# Reading an antibody interface with a streptococcal replication initiator

The target, a replication initiator A N-terminal domain-containing protein from Streptococcus: MDYDNENYLIPKILLQDDFYSSLSAKDILVYAVLKDRQIEALEKGWIDTDGSIYLNFKLIELAKMFSCSRTTMIDVMQRLEEVNLIERERVDVFYGYSLPYKTYINEV

The starting antibody Fv: VH: QVQLVQSGAEVKKPGASVKVSCKAFGYVNLNWGVHWVRQAPGQGLEWVGWILPAAGITNYAQKFQGRVTMTRDTSISTAYMELSRLRSDDTAVYYCARRSPNVKGLDIWGQGTMVTVSS VL: DIQMTQSPSSVSASVGDRVTIACRASESVSTHLNWYQQRPGKAPQLLIYAASTLQSGVPSRFSGSGSGTDFTLTINSLQPEDFATYYCQQTYKNPWTFGGGTKLEIK

In silico complex, binder last:
């Protein structure tokens, strides 16, 4: 059975280590969904010049998947970034508050 | 805390091949490229290419295309660079390098592997 | 390929001096420009990334500036451990390319 097609995988450490204690259940599920999307990123050729896989997505679409507001999803992304589960980078030198830029997914 | 340890120095004849290994100790992100950079004696740094360990995808500098092959074995956290049809101007120290989380540059370097090509 | 030109190729300076090293790209690299220090016999060490962001542990006497094609590394109040070779590197597009290096020697 192919776990990648049927399941999202949640690292147990996210529930066990105090470092991640600030994360809600929604935060953890969002992380698992983002990890899974790296397969699509490879198919789309979303690889930066340093050989790092990155994601492109609209934050509002992710929020719809979780039945929450875009503002709520902004907060989720910030909490994930604060514990180093994701990194975000602006594509070019242009300032703004718009999410997303390039989103990199870190392993636990 | 990540440390990269490379295989030992090599002496080769022109026309031979060399394969250098780079083993990672500590945290490893398979979704970030492992880079190879070389430096001829008394010369500057030259980027050779990268391999993405998660997928085995590679990107080589055009100068090395057709002579370099980068591979990896994720089960032992090791990347490899093989350079074929060696010539004397391939004599250099070969480094592997990679990034840390939140760093947009190569902040983790192996100790280097001297490859000497002499007739 | 984006060519990176460093100047000067070498500089002699005394402890306490201010040193400026220039790096010019043959086409815009935005802010995708890194600086490395290499001491004799050692692997390069990252000093600055994204043109101006200091790597953790790098003394504040180092600074980077610039965008597009013209970049500068500045060392204020030179220290004995700063005598090394410095390389710029663009990370904007493949292949990544380094400048030719600037050797900083004690006067």
């Amino acid at each position: 059975m192919d776990y990648d097609n049927e399941n999202y995988l949640i690292p147990k450490i996210l529930l066990q280590d105090d470092f991640y204690s600030s994360l809600s259940a929604k935060d953890i599920l969002v992380y698992a969904v983002l990890k899974d999307r790296q397969i699509e990123a490879l198919e789309k050729g979303w690889i930066d010049t340093d050989g790092s896989i990155y994601l492109n997505f609209k934050l509002i679409e992710l929020a719809k998947m979780f039945s929450c507001s875009r503002t709520t999803m902004i907060d989720v992304m910030q909490r994930l970034e604060e514990v180093n589960l994701i990194e975000r980078e602006r594509v070019d030198v242009f300032y703004g508050y718009s999410l997303p830029y390039k989103t990199y997914i870190n392993e636990v | 805390q990540v440390q990269l340890v490379q295989s030992g120095a090599e002496v080769k004849k022109p026309g031979a091949s060399v394969k250098v290994s780079c083993k990672a100790f500590g945290y490893v992100n398979l979704n970030w490229g492992v880079h190879w950079v070389r430096q001829a004696p008394g010369q500057g740094l030259e980027w050779v290419g990268w391999i993405l360990p998660a997928a085995g995808i590679t990107n080589y500098a055009q100068k090395f295309q057709g002579r370099v092959t980068m591979t990896r074995d994720t089960s032992i956290s090791t990347a490899y660079m093989e350079l074929s049809r060696l010539r004397s101007d391939d004599t250099a120290v070969y480094y592997c390098a990679r990034r840390s989380p939140n760093v947009k540059g190569l902040d983790i370097w192996g100790q280097g592997t001297m490859v000497t090509v002499s007739s | 390929d984006i060519q990176m030109t460093q100047s000067p190729s070498s500089v002699s300076a005394s402890v306490g001096d201010r040193v400026t090293i220039a790096c010019r790209a043959s086409e815009s690299v935005s802010t995708h420009l890194n600086w490395y220090q290499q001491r004799p016999g050692k692997a390069p060490q990252l000093l600055i990334y994204a043109a101006s962001t200091l790597q953790s542990g790098v003394p504040s006497r180092f600074s980077g500036s610039g965008s597009g094609t013209d970049f500068t590394l500045t060392i204020n109040s030179l220290q004995p451990e700063d005598f090394a070779t410095y390389y710029c590197q663009q990370t904007y597009k493949n292949p990544w390319t380094f400048g030719g290096g600037t050797k900083l020697e004690i006067k």

The site centers on the target's I47–I53 loop, with helix residues Q38 and L42, the stretch from N84 to E89, and the chain's end from Y104 to V108. Antibody residues are marked heavy-chain or light-chain and numbered sequentially along each chain. Every structure and binding change here is computed, not measured. Each trial is compared with the parent sequence, the best design so far.

## Trial 1

What follows from heavy-chain Y27F+I57W?

Result: Predicted binding is far weaker. Heavy-chain Y27 hydrogen-bonds to the backbone of target E107, and heavy-chain I57 rests against target I47. The swaps remove a hydroxyl and add bulk. Either could be costly, but the variant cannot be placed reliably on the target.

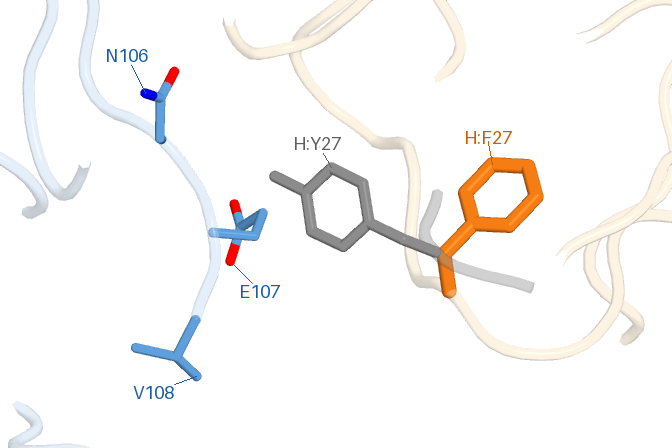
Heavy-chain Y27F, with the old side chain gray, the new one orange, and target N106, E107 and V108 blue. The close-ups each come from a single predicted structure, whose polar contacts are dashed; the text goes by what most predictions agree on, which may be fewer bonds.

## Trial 2

How does heavy-chain R99H + light-chain T31W fare?

Result: It is strongly disfavored by the calculation, with no dependable bound structure. Heavy-chain R99 forms a salt bridge with target E87, which a shorter, mostly neutral histidine would probably lose. Light-chain T31 has no stable contact to lose, though tryptophan there may also interfere.

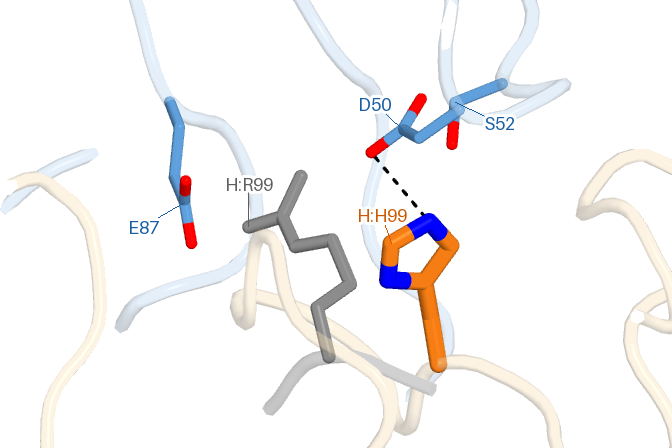
Heavy-chain R99H with target D50, S52 and E87.

## Trial 3

What would you expect of heavy-chain G33Y+W50N+K104Y?

Result: The variant comes out far behind in the prediction, and its placement is uncertain. In the parent sequence, heavy-chain G33 bonds backbone to backbone with target G51, heavy-chain W50 covers target I47, D50 and G51, and heavy-chain K104 pairs with target E87 and E89. Crowding, lost surface and lost charge could all contribute.

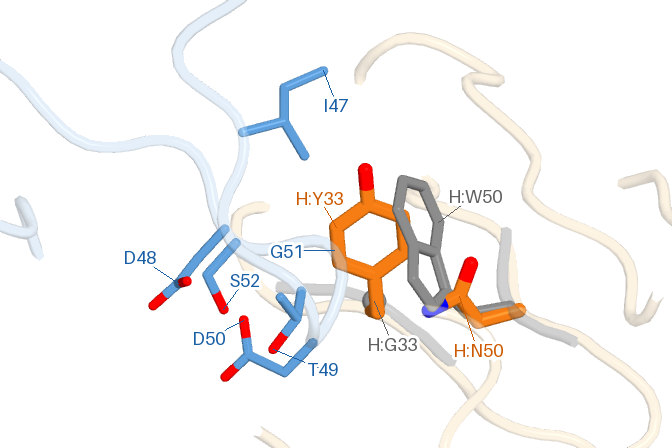
Heavy-chain W50N+G33Y, laid onto the parent sequence's pose, with target I47–S52.

## Trial 4

Where does heavy-chain N29K+L30D+P101F lead?

Result: Predicted binding is stronger, and all three swaps enter the parent sequence. Heavy-chain P101 only grazes target E87 and N106, whereas phenylalanine lies against both, plus N84 and I86. Heavy-chain K29 turns a glancing contact with target N106 into a hydrogen bond, while heavy-chain D30 just brushes target M1. Heavy-chain N31 also gains a bond to the backbone of target I105. The ring plausibly covers unused surface, but the swaps share the credit.

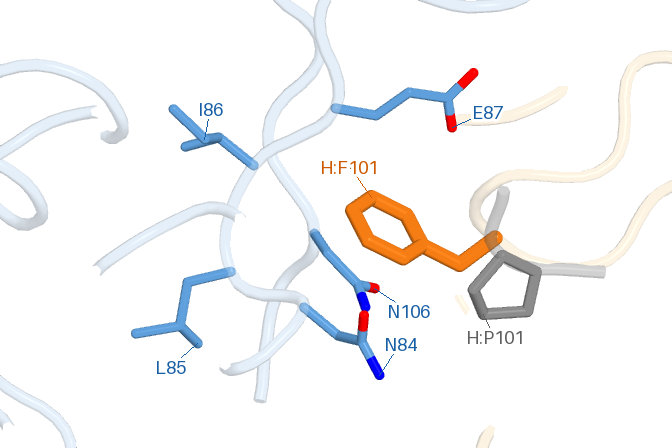
Heavy-chain P101F with target N84–E87 and N106.

## Trial 5

What does light-chain W96H do?

Result: It is computed to be favorable and is carried forward. Tryptophan lies against target T49 and D50 and hydrogen-bonds to T49 through both its backbone and side chain. Histidine keeps the backbone bond and gains one to D50, so a smaller polar ring may suit this acidic loop. Light-chain N94 also gains a bond to the target T49 backbone. The gain comes despite lost salt bridges from heavy-chain R99 to target D50 and heavy-chain K104 to target E89.

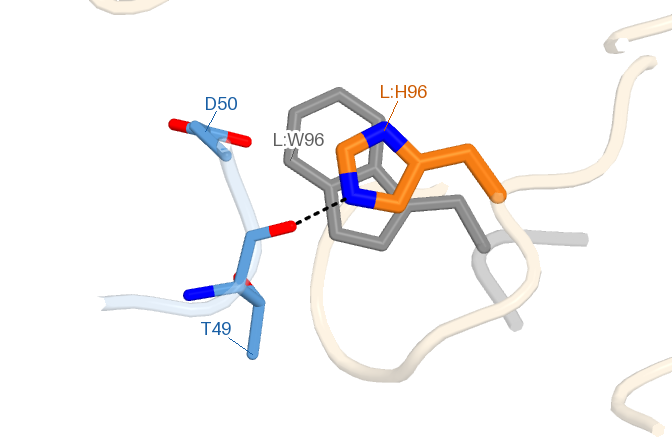
Light-chain W96H with target T49 and D50.

## Trial 6

How does heavy-chain F101E+N102G compare?

Result: This is expected to be a much weaker binder. Glutamate keeps the ring's contact with target N106 but loses N84, and may be repelled by nearby acidic residues. Heavy-chain N102 leans on target E87 and bonds to it through its own backbone, while glycine scarcely reaches it.

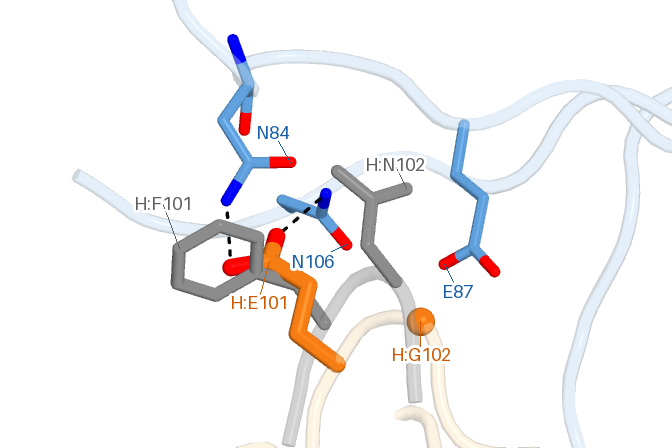
Heavy-chain F101E+N102G with target N84, E87 and N106.

## Trial 7

What happens with heavy-chain W50M?

Result: The swap is strongly disfavored by the calculation, and no trustworthy complex emerges. Besides covering target I47, D50 and G51, tryptophan hydrogen-bonds to the T49 backbone. Methionine has neither the flat ring nor its NH donor, suggesting that hydrophobicity alone is insufficient here.

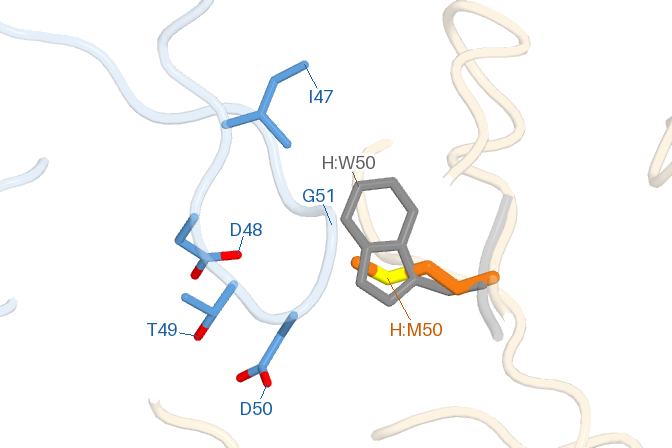
Heavy-chain W50M with target I47–G51.

## Trial 8

Which way does heavy-chain L52R + light-chain K93Y+N94T go?

Result: Predicted binding is far weaker, with the bound arrangement unresolved. Heavy-chain L52 sits against target I47 and I53, a nonpolar patch that probably accommodates charge poorly. Light-chain N94 bonds to the backbone of target T49 and light-chain K93 skims that residue, so their swaps may matter too.

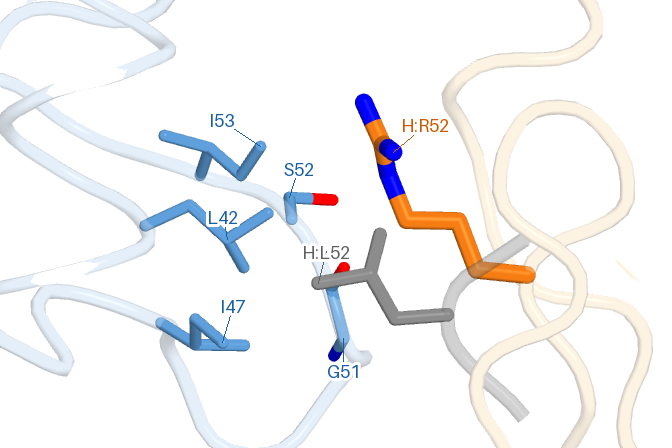
Heavy-chain L52R with target L42, I47 and G51–I53.

## Trial 9

What about heavy-chain W50T + light-chain T91L?

Result: The pair comes out far behind in the prediction and has no reliable placement. Threonine is probably too small to replace tryptophan across the target loop. Light-chain T91 bonds to target T49 through its own backbone, which leucine could in principle preserve, so its share is unclear.

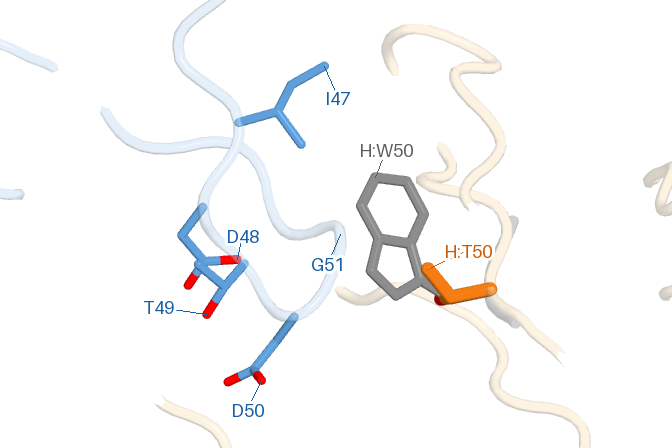
Heavy-chain W50T, laid onto the parent sequence's pose, with target I47–G51.

## Trial 10

How does the interface respond to heavy-chain Y27R+N31D?

Result: The change is computed to be unfavorable. Arginine bonds to the backbone of target E107 and meets V108, both of which tyrosine now only brushes. Aspartate keeps asparagine's bonds to target Q38 and I53, but loses close packing with Q38 and the bond to the I105 backbone. Its inability to donate a side-chain hydrogen bond may explain this, though neither swap is tested alone.

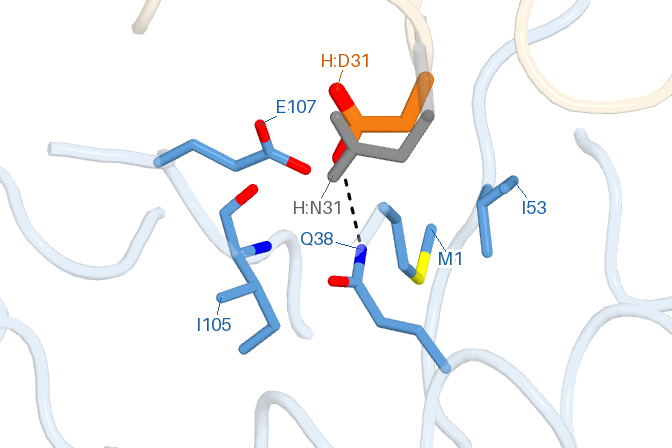
Heavy-chain N31D with target Q38, I53 and I105.

## Trial 11

What comes of heavy-chain W32F + light-chain T53K?

Result: The pair is favored by the calculation and joins the parent sequence. Phenylalanine keeps tryptophan's contact with target S52 and adds Y104. Nearby, heavy-chain G33 gains a bond to target S52, heavy-chain K29 bonds to the target E107 backbone, and heavy-chain F101 reaches target Y104. The smaller ring may let these surfaces settle together. Light-chain position 53 has no lasting contact before or after, but a contribution from its charge cannot be excluded.

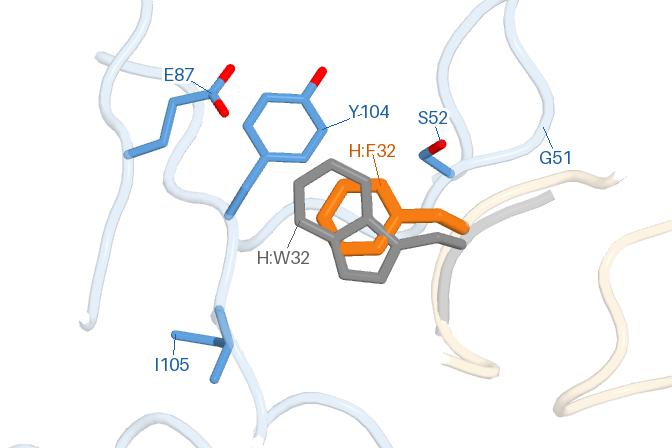
Heavy-chain W32F with target S52, E87 and Y104.

## Trial 12

Where would you place heavy-chain F32R+R99Y+K104R?

Result: It is expected to be a much weaker binder. Heavy-chain R32 keeps the ring's partners and adds a bond to target N106. However, heavy-chain Y99 trades the salt bridge with target E87 for a hydrogen bond to D50, and heavy-chain R104 holds target E87 but loses E89. Heavy-chain Y27 and K29 also lose bonds to the target's tail. These losses apparently outweigh the additions.

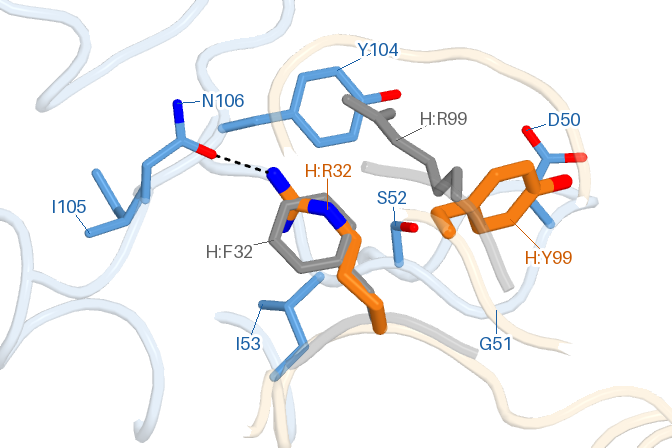
Heavy-chain F32R+R99Y with target D50–I53 and Y104–N106.

## Trial 13

What is the effect of heavy-chain Y27K+G33R?

Result: Predicted binding is far weaker, and the variant's contacts cannot be assigned. Lysine removes the ring lying along target E107 and V108. Heavy-chain G33 uses its backbone to bond with target G51 and S52, a close approach that arginine, like tyrosine earlier, may obstruct.

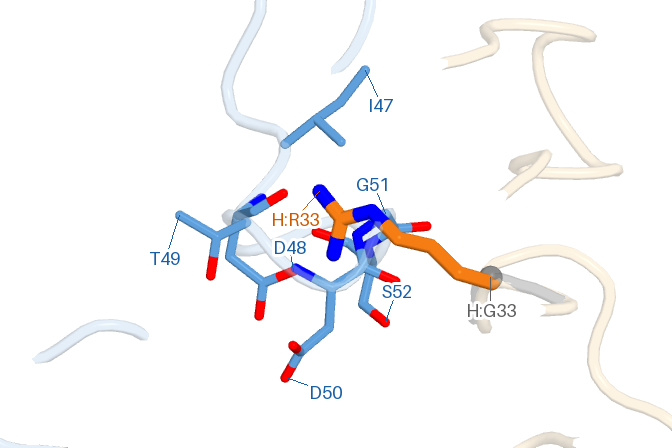
Heavy-chain G33R, laid onto the parent sequence's pose, with target I47–S52.

## Trial 14

How does heavy-chain R99K turn out?

Result: It is computed to be strongly unfavorable. Lysine keeps the charge but pairs with target D50 instead of E87. Although heavy-chain N102 gains contacts, heavy-chain K29 loses its bonds to target N106 and E107, and heavy-chain G33 its bond to target S52. Arginine's reach and broad charged tip may be what holds E87.

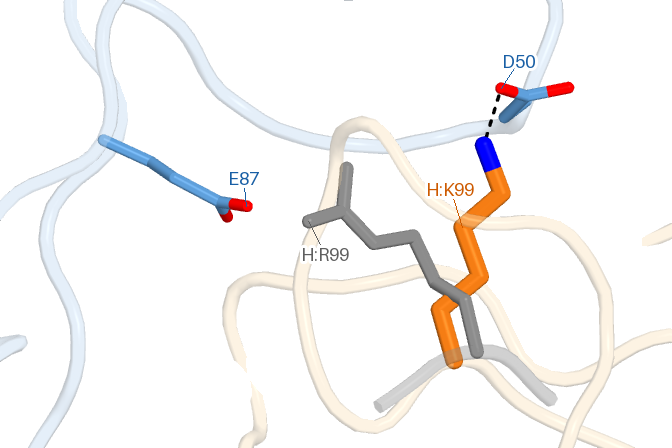
Heavy-chain R99K with target D50 and E87.

## Trial 15

What changes with heavy-chain L52S?

Result: The variant comes out far behind in the prediction. Serine still meets target I47 and adds a bond to the G51 backbone, but gives up I53. Heavy-chain G33 loses its own bond to target G51, and heavy-chain F32 leaves target Y104. A nonpolar side chain spanning both isoleucines seems to seat the loop better.

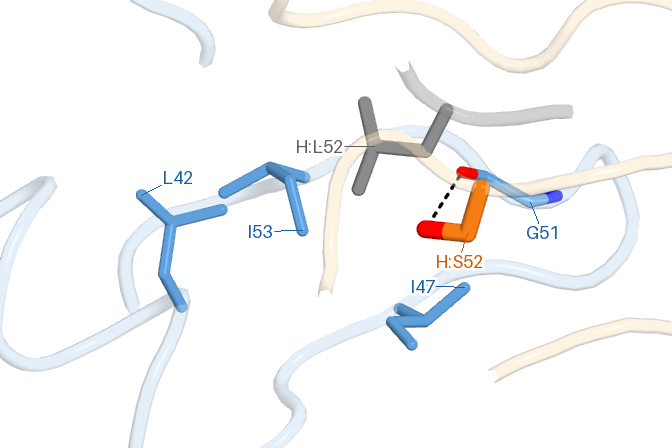
Heavy-chain L52S with target L42, I47, G51 and I53.

## Trial 16

What do you make of heavy-chain W50R+L52K+F101I?

Result: The combination is strongly disfavored by the calculation and yields no credible complex. It puts positive charges where nonpolar side chains meet target I47 and I53, and removes the ring spanning target N84–E87 and Y104–N106. Any of these changes could be responsible.

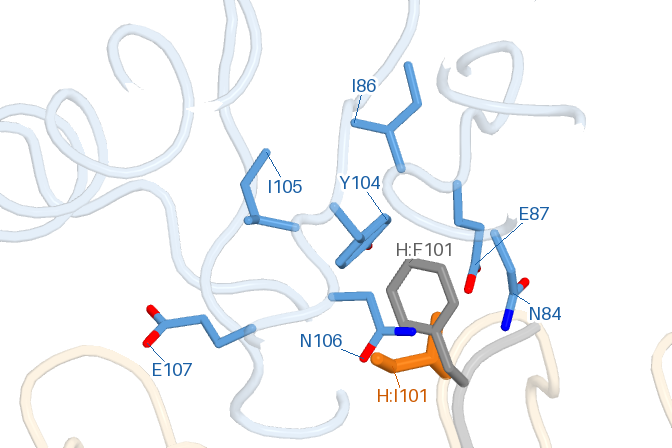
Heavy-chain F101I, laid onto the parent sequence's pose, with target N84, I86, E87 and Y104–E107.

## What this target wants

The best design comes from trial 11 and carries heavy-chain N29K+L30D+W32F+P101F and light-chain T53K+W96H. Its interface is modelled with confidence, and its predicted binding is far stronger than that of the start.

Its sequence: VH: QVQLVQSGAEVKKPGASVKVSCKAFGYVKDNFGVHWVRQAPGQGLEWVGWILPAAGITNYAQKFQGRVTMTRDTSISTAYMELSRLRSDDTAVYYCARRSFNVKGLDIWGQGTMVTVSS VL: DIQMTQSPSSVSASVGDRVTIACRASESVSTHLNWYQQRPGKAPQLLIYAASKLQSGVPSRFSGSGSGTDFTLTINSLQPEDFATYYCQQTYKNPHTFGGGTKLEIK

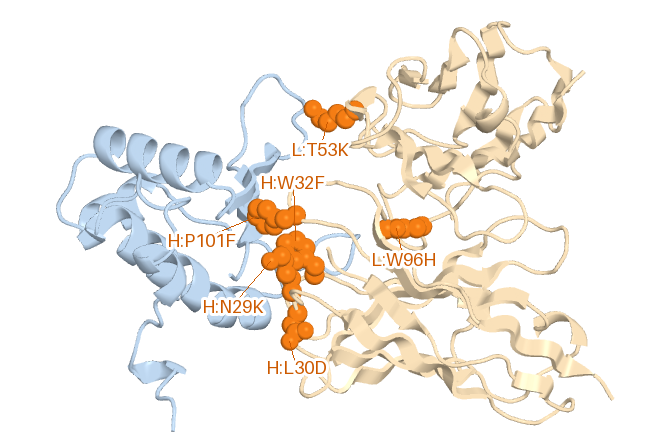
The whole final complex, with the target pale blue, the antibody pale orange, and side chains that differ from the start as orange spheres.

Around the target's I47–I53 loop, the predictions favor tryptophan at heavy-chain 50, nonpolar leucine at heavy-chain 52 and polar histidine at light-chain 96. Opposite target E87, they favor arginine at heavy-chain 99. Single swaps support each of these choices.

Combined swaps suggest glycine at heavy-chain 33 for a close backbone approach, asparagine at heavy-chain 31 as a donor, and phenylalanines at heavy-chain 32 and 101 around target Y104. They also point to lysine at heavy-chain 29 for the target's tail and at heavy-chain 104 for target E87 and E89.

The predictions argue against shrinking or charging the side chains of heavy-chain W50 and L52, crowding heavy-chain G33, or assuming that equal charges are interchangeable. They favor keeping this network intact over adding a hydrogen bond at its expense.